The binder covers a surface of the fluoroacetyl-CoA-specific thioesterase-like domain-containing protein that is built around a largely nonpolar patch of β-strands. A helix and the acidic loop that follows it border this patch, as does the target's C-terminal tail.

Target sequence: MAPGLKGQKQTLVCEHNVAGHVGKFSTPSMIQLMEQASSIGVADQLEEGQVSVGIEVNIRHLAAADIGATIVAHAELVEVDRNRLTFNVVAYDADKKIGEGTHKRAIITPRG

The binder is a nanobody (VHH) with this starting sequence: EVQLLESGGGEVQPGGSLRLSCAASGFTVSTSIMSWYRQAPGKQREWVSTITDDGVIRYAESVKGRFTISRDNAKNTLYLQMSSLRAEDTAVYYCAKLNSNGGVLSRDEGLYWGQGTLVTVKP

In silico complex, binder last:
Amino acid sequence: MAPGLKGQKQTLVCEHNVAGHVGKFSTPSMIQLMEQASSIGVADQLEEGQVSVGIEVNIRHLAAADIGATIVAHAELVEVDRNRLTFNVVAYDADKKIGEGTHKRAIITPRG
Amino acid sequence: EVQLLESGGGEVQPGGSLRLSCAASGFTVSTSIMSWYRQAPGKQREWVSTITDDGVIRYAESVKGRFTISRDNAKNTLYLQMSSLRAEDTAVYYCAKLNSNGGVLSRDEGLYWGQGTLVTVKP
Repeated sequence: MAPGLKGQKQTLVCEHNVAGHVGKFSTPSMIQLMEQASSIGVADQLEEGQVSVGIEVNIRHLAAADIGATIVAHAELVEVDRNRLTFNVVAYDADKKIGEGTHKRAIITPRG
Repeated sequence: EVQLLESGGGEVQPGGSLRLSCAASGFTVSTSIMSWYRQAPGKQREWVSTITDDGVIRYAESVKGRFTISRDNAKNTLYLQMSSLRAEDTAVYYCAKLNSNGGVLSRDEGLYWGQGTLVTVKP
């Protein structure tokens, strides 16, 4: 597994992923989308039986997005340290960056 | 208490199909990392397929294109649809749940297992 792997994921802003007090795309939903993009970006490079799990988020939510917007998160693997993976993540509403930061995942091999 | 109950095993001719079910209780399948494993007589238990809590699906090369993992969140049940079965697929099939408290901070990344269901593909 080497730096440079990329993943992306998109979602539609709707009543199920907005913050109830403001009606805009919620920070937890944006972070989830970024995590999904990261997980997707490395899935094909995992060995048999391995999984990746999220262990750190360090994210800034920069702008609001309205119901009806399509949000795209992009992740790029930028560091591999043993079983720890570090991603740069960004999220966009069309051309507008709405969030950015880093995400870390760990590769684990479950043992029974 | 985590419980996993496999069913749907049986005897089948080569080329046939079976659907295995794993009824889960004590946890939510849709928010868990769930897997199927199998163990043939005299062999080590081997990984077959995983579906993650975020929906990423992976298969062992030996079953890719023939087996399909899925879940029914309303029934809290994991499935393995098996098709184009071969003699080498004969094994006890186990449903498994990852016991994880979040990544590398947990030293015990073991699996909870069901009791298994036997699949026999006749020669």

Residues are numbered sequentially along each chain, not by an antibody scheme. All structures and outcomes are computed predictions, and none has been confirmed by experiment.

In the starting model, binder I33 in CDR1 rests on target V51. In CDR2, D54 hydrogen-bonds to target S39 in the helix, and R58 to the backbone of the acidic loop, which framework residues W47 and E61 also contact. CDR3 residues L98, E109 and L111, with framework W113, line the target's C-terminal stretch from I108 to G112. Each variant is made from, and compared with, the best design so far, called the incumbent.

L111Y leaves computed binding about the same, and the starting design remains the incumbent. Like leucine, the tyrosine in CDR3 lies against target P110 and forms a backbone-to-backbone hydrogen bond with target R111, so either side chain appears able to cover the proline. Binder V104 also picks up a contact with target I55, to no evident benefit.

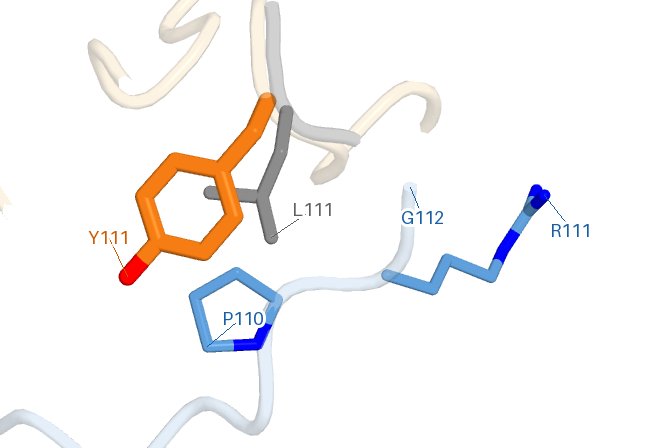
L111Y is shown beside target P110, R111 and G112, with the old side chain in gray, the new one in orange and target residues in blue. Each close-up shows one of several predicted models, with close polar atoms joined by dashes; only those that persist from model to model count as bonds in the text.

R58A/G102A is expected to be a far weaker binder and is dropped. In the incumbent, R58 hydrogen-bonds to the backbone of target L46, E47 and Q50 and leans on L46, whereas G102 in CDR3 only grazes target I55. The variant cannot be placed reliably on the target. Losing the arginine is the likelier cause, although this pair does not separate the swaps.

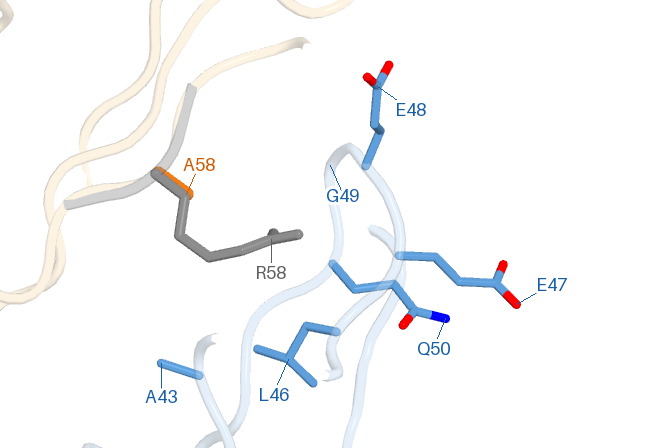
R58A is laid onto the earlier design's pose, next to target A43 and L46 through Q50.

With R58I alone, predicted affinity decreases sharply, and again no dependable binding mode emerges. Isoleucine offers nonpolar bulk, but its side chain cannot donate hydrogen bonds. The arginine's guanidinium group suits a loop with exposed backbone carbonyls and probably anchors the binder there. R58 stays.

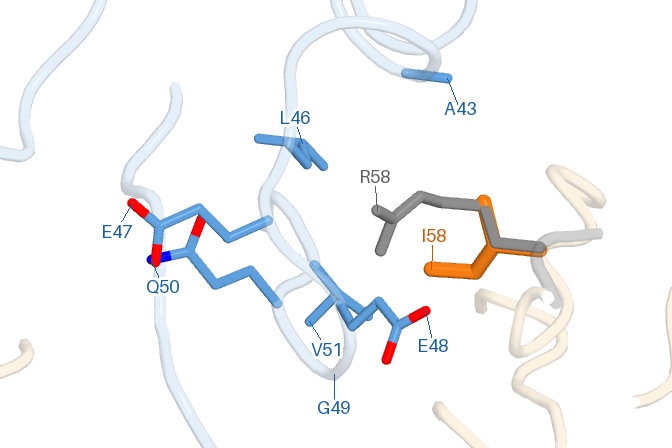
R58I is shown with target A43 and the stretch from L46 to V51.

G103S is predicted to be tolerated, without a gain, and is not adopted. The CDR3 glycine brushes target V53 and I55, while serine makes no consistent contact, which suggests a peripheral position. A new backbone hydrogen bond between binder D54 and target Q36 makes no apparent difference.

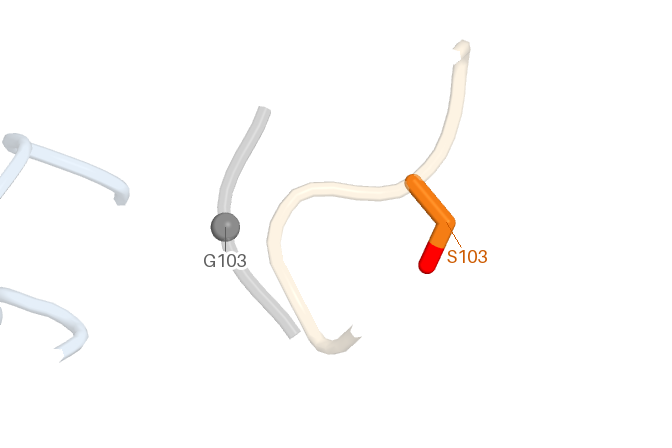
G103S is shown with the old binder laid onto the new pose and no target residue near enough to draw.

E109L has little effect on predicted affinity, so the glutamate is retained. Both residues at this CDR3 position sit against target I108 and pair through the backbone with target R111, a bond that needs no particular side-chain charge. Added contacts from binder T52 to target V51 and from binder V104 to target V53 bring no clear advantage.

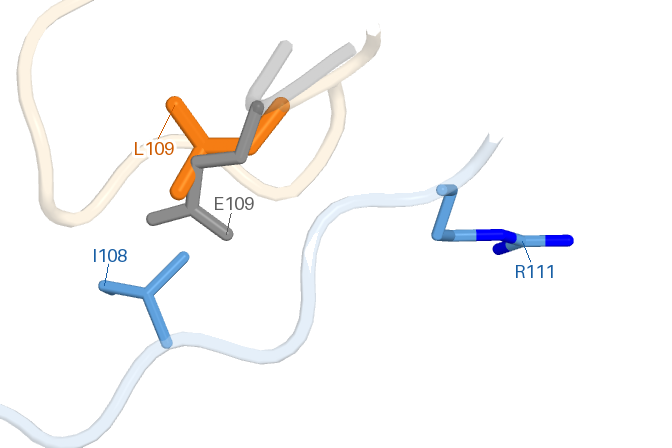
E109L is shown with target I108 and R111.

With S100Y, computed binding goes up, and the variant becomes the incumbent. The CDR3 serine has no stable contact with the target, whereas tyrosine reaches target V53 and I108. Its ring plausibly covers nonpolar strand surface that serine is too short and polar to bury.

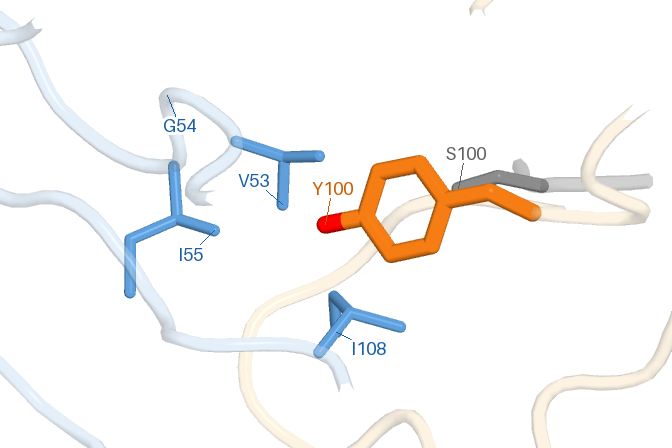
S100Y is shown with target V53, G54, I55 and I108.

E109Y is computed to be neutral and is not carried forward. Tyrosine preserves the packing against target I108 and the main-chain bond to target R111. Acidic, aliphatic and aromatic residues have now made the same contacts here with similar results, suggesting that extra nonpolar bulk adds little at this position.

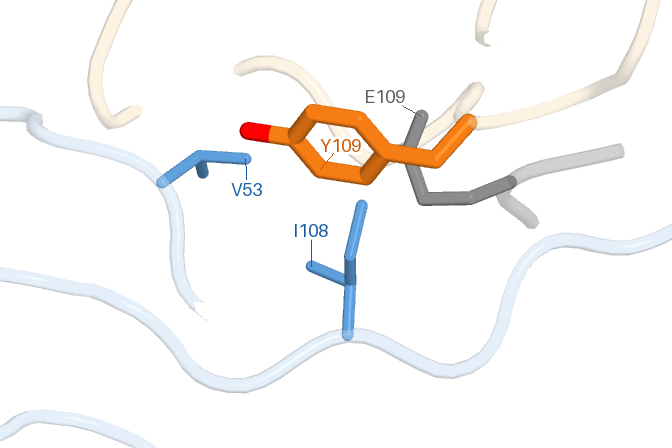
E109Y is shown with target V53 and I108.

G110S is predicted to be advantageous and joins Y100 in the incumbent. This CDR3 residue makes only glancing contact with target R111 before and after the swap, so the contacts do not explain the gain. One possibility is that serine, being less flexible than glycine, steadies the segment that pairs with the target's tail.

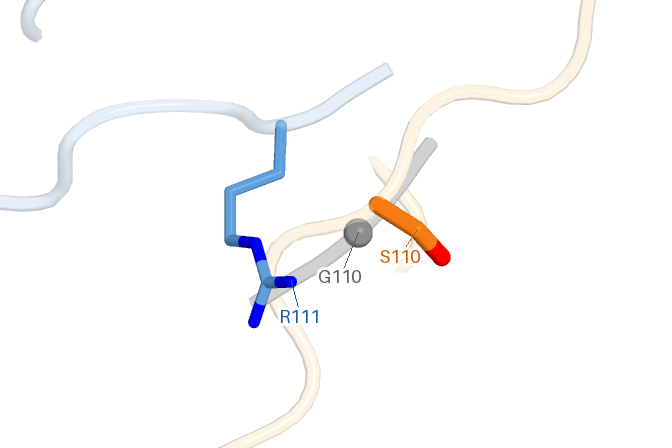
G110S is shown beside target R111.

For S110D, predicted affinity decreases, and serine is kept. Despite its negative charge, aspartate forms no salt bridge with target R111 and remains at the fringe of that residue. Elsewhere, binder E61 gains a backbone hydrogen bond to target E48, and binder V104 loses its contact with target I55. The cause is unclear, but merely replacing glycine at this position does not seem sufficient.

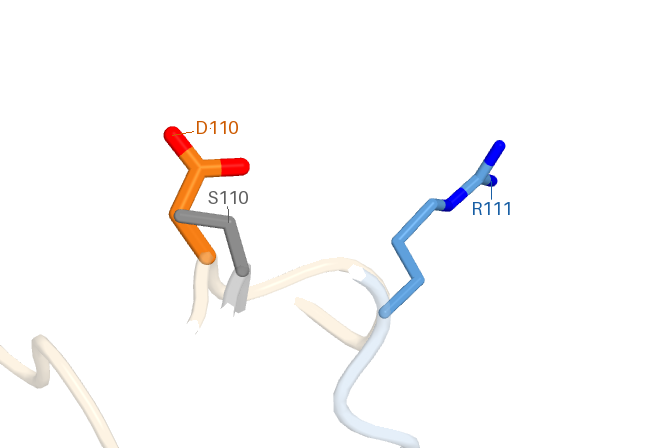
S110D is shown beside target R111.

R58G/V104E is computed to be highly unfavorable and is discarded. In the incumbent, R58 hydrogen-bonds to the backbone of target A43, L46, E47 and Q50, and V104 in CDR3 rests on target I55. Neither replacement holds a lasting contact, and the binder shifts on the target. The result agrees with the earlier losses of arginine, though a charge placed beside nonpolar I55 may add to the damage.

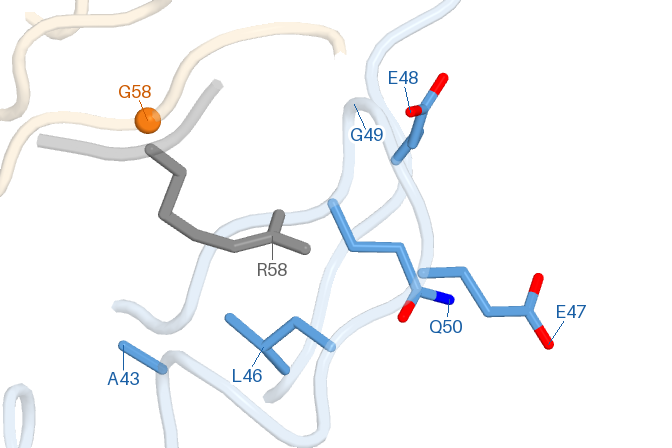
R58G is shown with target A43 and L46 through Q50.

Y100W/L111I is expected to be a weaker binder, and the incumbent stands. Tryptophan keeps the tyrosine's contacts with target V53 and I108. Isoleucine touches target P110 and R111 but lacks the leucine's backbone bond to R111, and binder E109 loses its own backbone bond to that residue. A β-branched side chain may disturb the pairing with the tail, although a cost from tryptophan cannot be excluded.

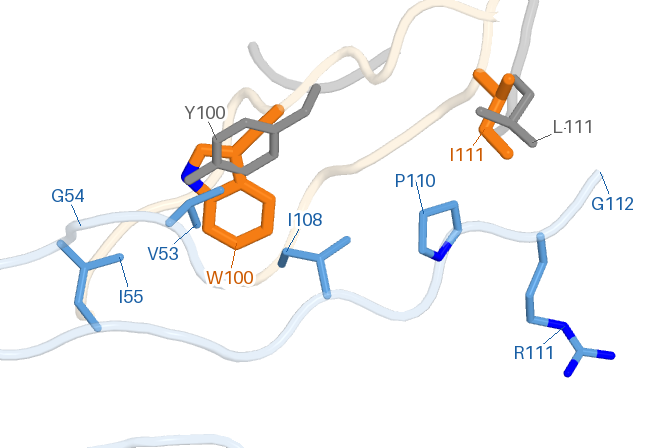
Y100W/L111I is shown with target V53 through I55, I108 and P110 through G112.

With R107L/E109N, predicted affinity increases, and both CDR3 swaps enter the incumbent. Binder R107 has no persistent contact, whereas leucine settles on target A106, a suitably nonpolar partner. Asparagine gives up the glutamate's packing on target I108, but it hydrogen-bonds to the backbone of target T109 and lies against target R111 while keeping the main-chain bond there. Either swap, or both, could account for the gain.

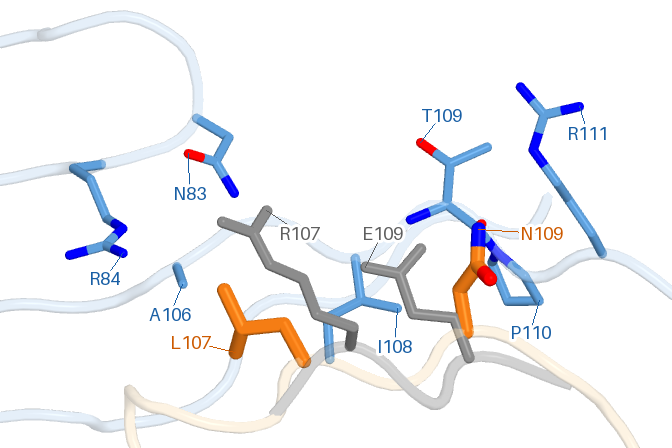
R107L/E109N is shown with target N83, R84, A106 and I108 through R111.

I33Y/V104I is predicted to be damaging and is set aside. The CDR1 tyrosine keeps the contact with target V51, extends to V53 and hydrogen-bonds to the backbone of S52. Binder I104 still meets target I55 and also reaches R84. Meanwhile, binder D54 gains a contact with target Q36, and binder T52 comes off target V51. The larger residues may crowd a region that already fits, so added contacts need not mean a better design.

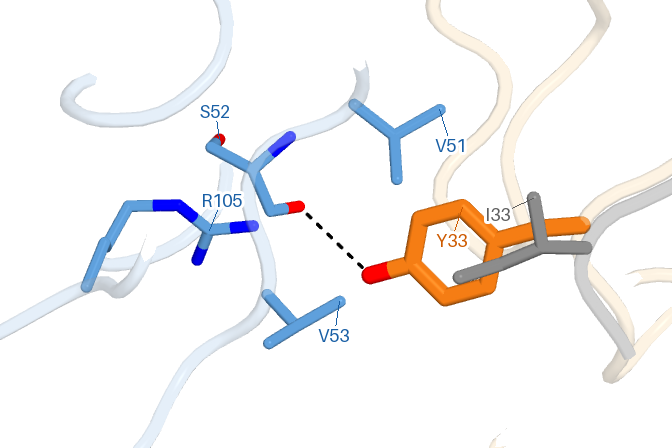
I33Y is shown with target V51, S52, V53 and R105.

Computed binding goes down with T50N/T52V, so both CDR2 threonines remain. Binder T50 skims target V51, and asparagine comes only marginally into contact with target G49, Q50 and V51. Valine at binder position 52 rests on V51 just as threonine does. These small differences offer no clear explanation for the loss.

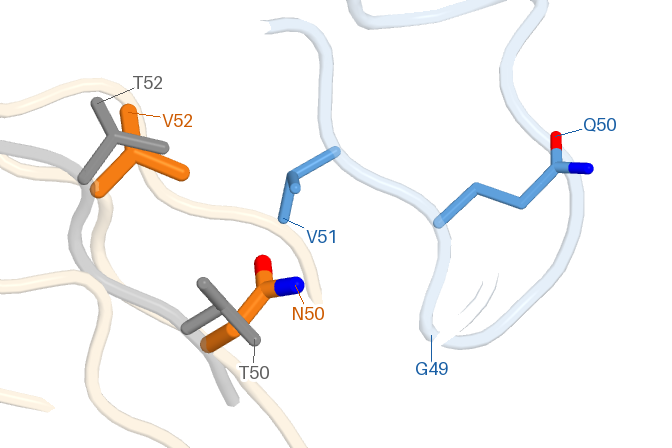
T50N/T52V is shown with target G49, Q50 and V51.

I33R is expected to be a much weaker binder and is rejected. Isoleucine sits on target V51, but with arginine the model finds no trustworthy arrangement of the complex. A long, charged side chain is probably costly to bury against this nonpolar strand. Together with the tyrosine-containing variant, this points to a compact hydrophobic residue at binder position 33.

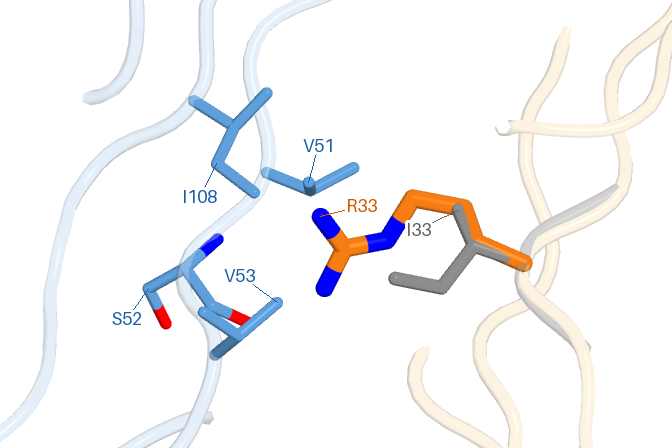
I33R is laid onto the earlier design's pose, next to target V51, S52, V53 and I108.

D53N/S106D is computed to be favorable and becomes the incumbent. Neither position, in CDR2 and CDR3 respectively, is in regular contact with the target before or after the swaps. Nearby, binder D54 now packs against target S39 and binder V56 against target I40, although D54 also approaches the like-charged target E35 and binder T52 leaves target V51. The benefit may be indirect, through a closer seating of CDR2 on the helix, and cannot be assigned to either swap.

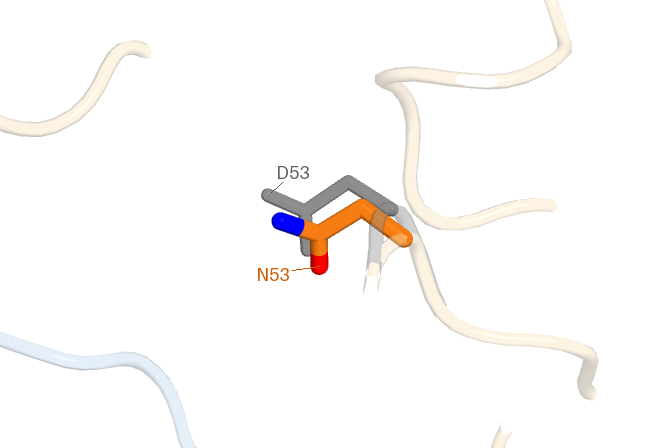
D53N is shown with no target residue close enough to be drawn.

Under N109E, which restores the starting residue, computed binding goes down, and asparagine is retained. Glutamate keeps the main-chain bond to target R111, forms a salt bridge with it and touches target I108 and T109, but the hydrogen bond to the T109 backbone is gone. Binder D54 also trades packing on target S39 for a hydrogen bond. This single swap shows that N109 matters in the current design, perhaps because its amide bond to the backbone is worth more than an exposed charge pair.

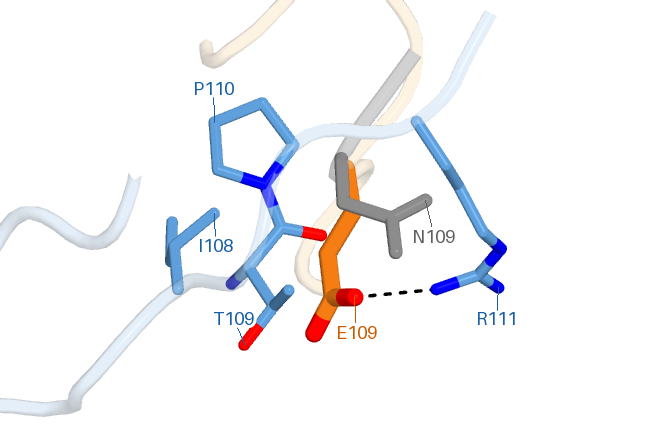
N109E is shown with target I108, T109, P110 and R111.

D54W is predicted to be severely damaging, and the incumbent is unchanged. The CDR2 aspartate lies near target E35, but it also rests on target S39 and forms a salt bridge with target R105. Tryptophan instead contacts target Q32, E35 and Q36, while binder V56 loses target S39 and I40 and binder L107 loses target A106. The missing salt bridge and the added bulk probably outweigh any relief of charge repulsion.

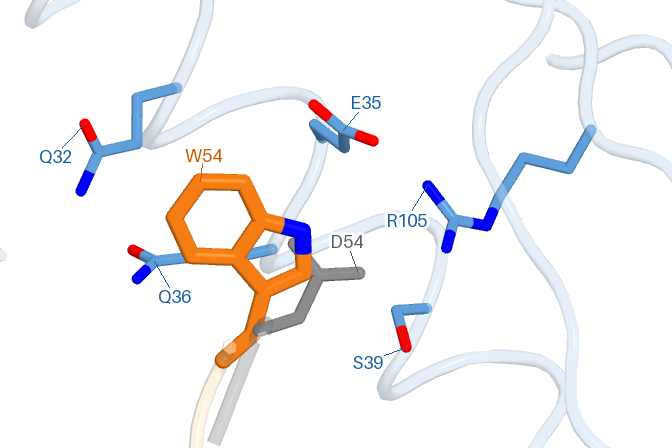
D54W is shown with target Q32, E35, Q36, S39 and R105.

The best design overall carries D53N/S100Y/S106D/R107L/E109N/G110S. It is expected to be a far stronger binder than the starting nanobody, and its interface is modelled with confidence.

Final sequence: EVQLLESGGGEVQPGGSLRLSCAASGFTVSTSIMSWYRQAPGKQREWVSTITNDGVIRYAESVKGRFTISRDNAKNTLYLQMSSLRAEDTAVYYCAKLNYNGGVLDLDNSLYWGQGTLVTVKP

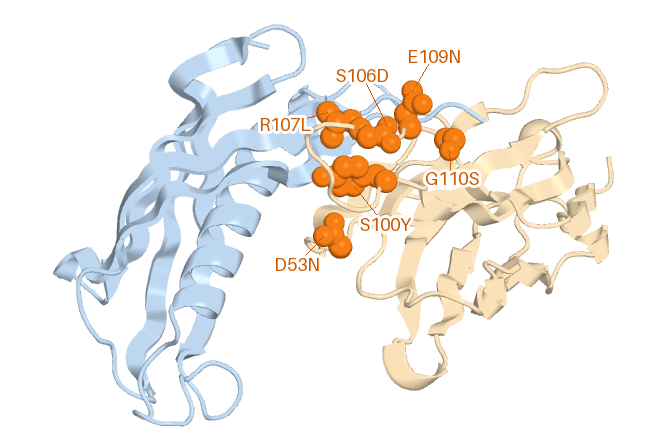
The whole final complex is shown with the target in pale blue, the binder in pale orange and the side chains that differ from the start as orange spheres.

Against this target, the predictions favor a binder that covers the nonpolar strands and hydrogen-bonds to the exposed backbone around them. At the acidic loop, they favor arginine at binder position 58, bonded to the backbone of target A43, L46, E47 and Q50, with framework W47 and E61 alongside. At the helix, they favor a small acidic residue at binder position 54 that can pair with target R105, with binder V56 on target S39 and I40.

Over the strands, the preferred residues are a compact hydrophobe at binder position 33, on target V51, and tyrosine at position 100, which covers target V53 and I108 and in the final model also bonds to the G54 backbone. Binder L98, V104 and L107 extend this nonpolar cover, though their separate contributions are untested. Along the tail, the predictions favor binder N109, S110 and leucine or tyrosine at 111, which preserve the main-chain pairing with target R111. Binder N53 and D106 help as a pair without steady contacts of their own.

The changes to avoid are replacing binder R58, putting arginine at 33 or tryptophan at 54, introducing acidic residues at 109 or 110, and disturbing the backbone pairing with the tail. Neither added bulk nor an added salt bridge is by itself a reliable route to higher predicted affinity.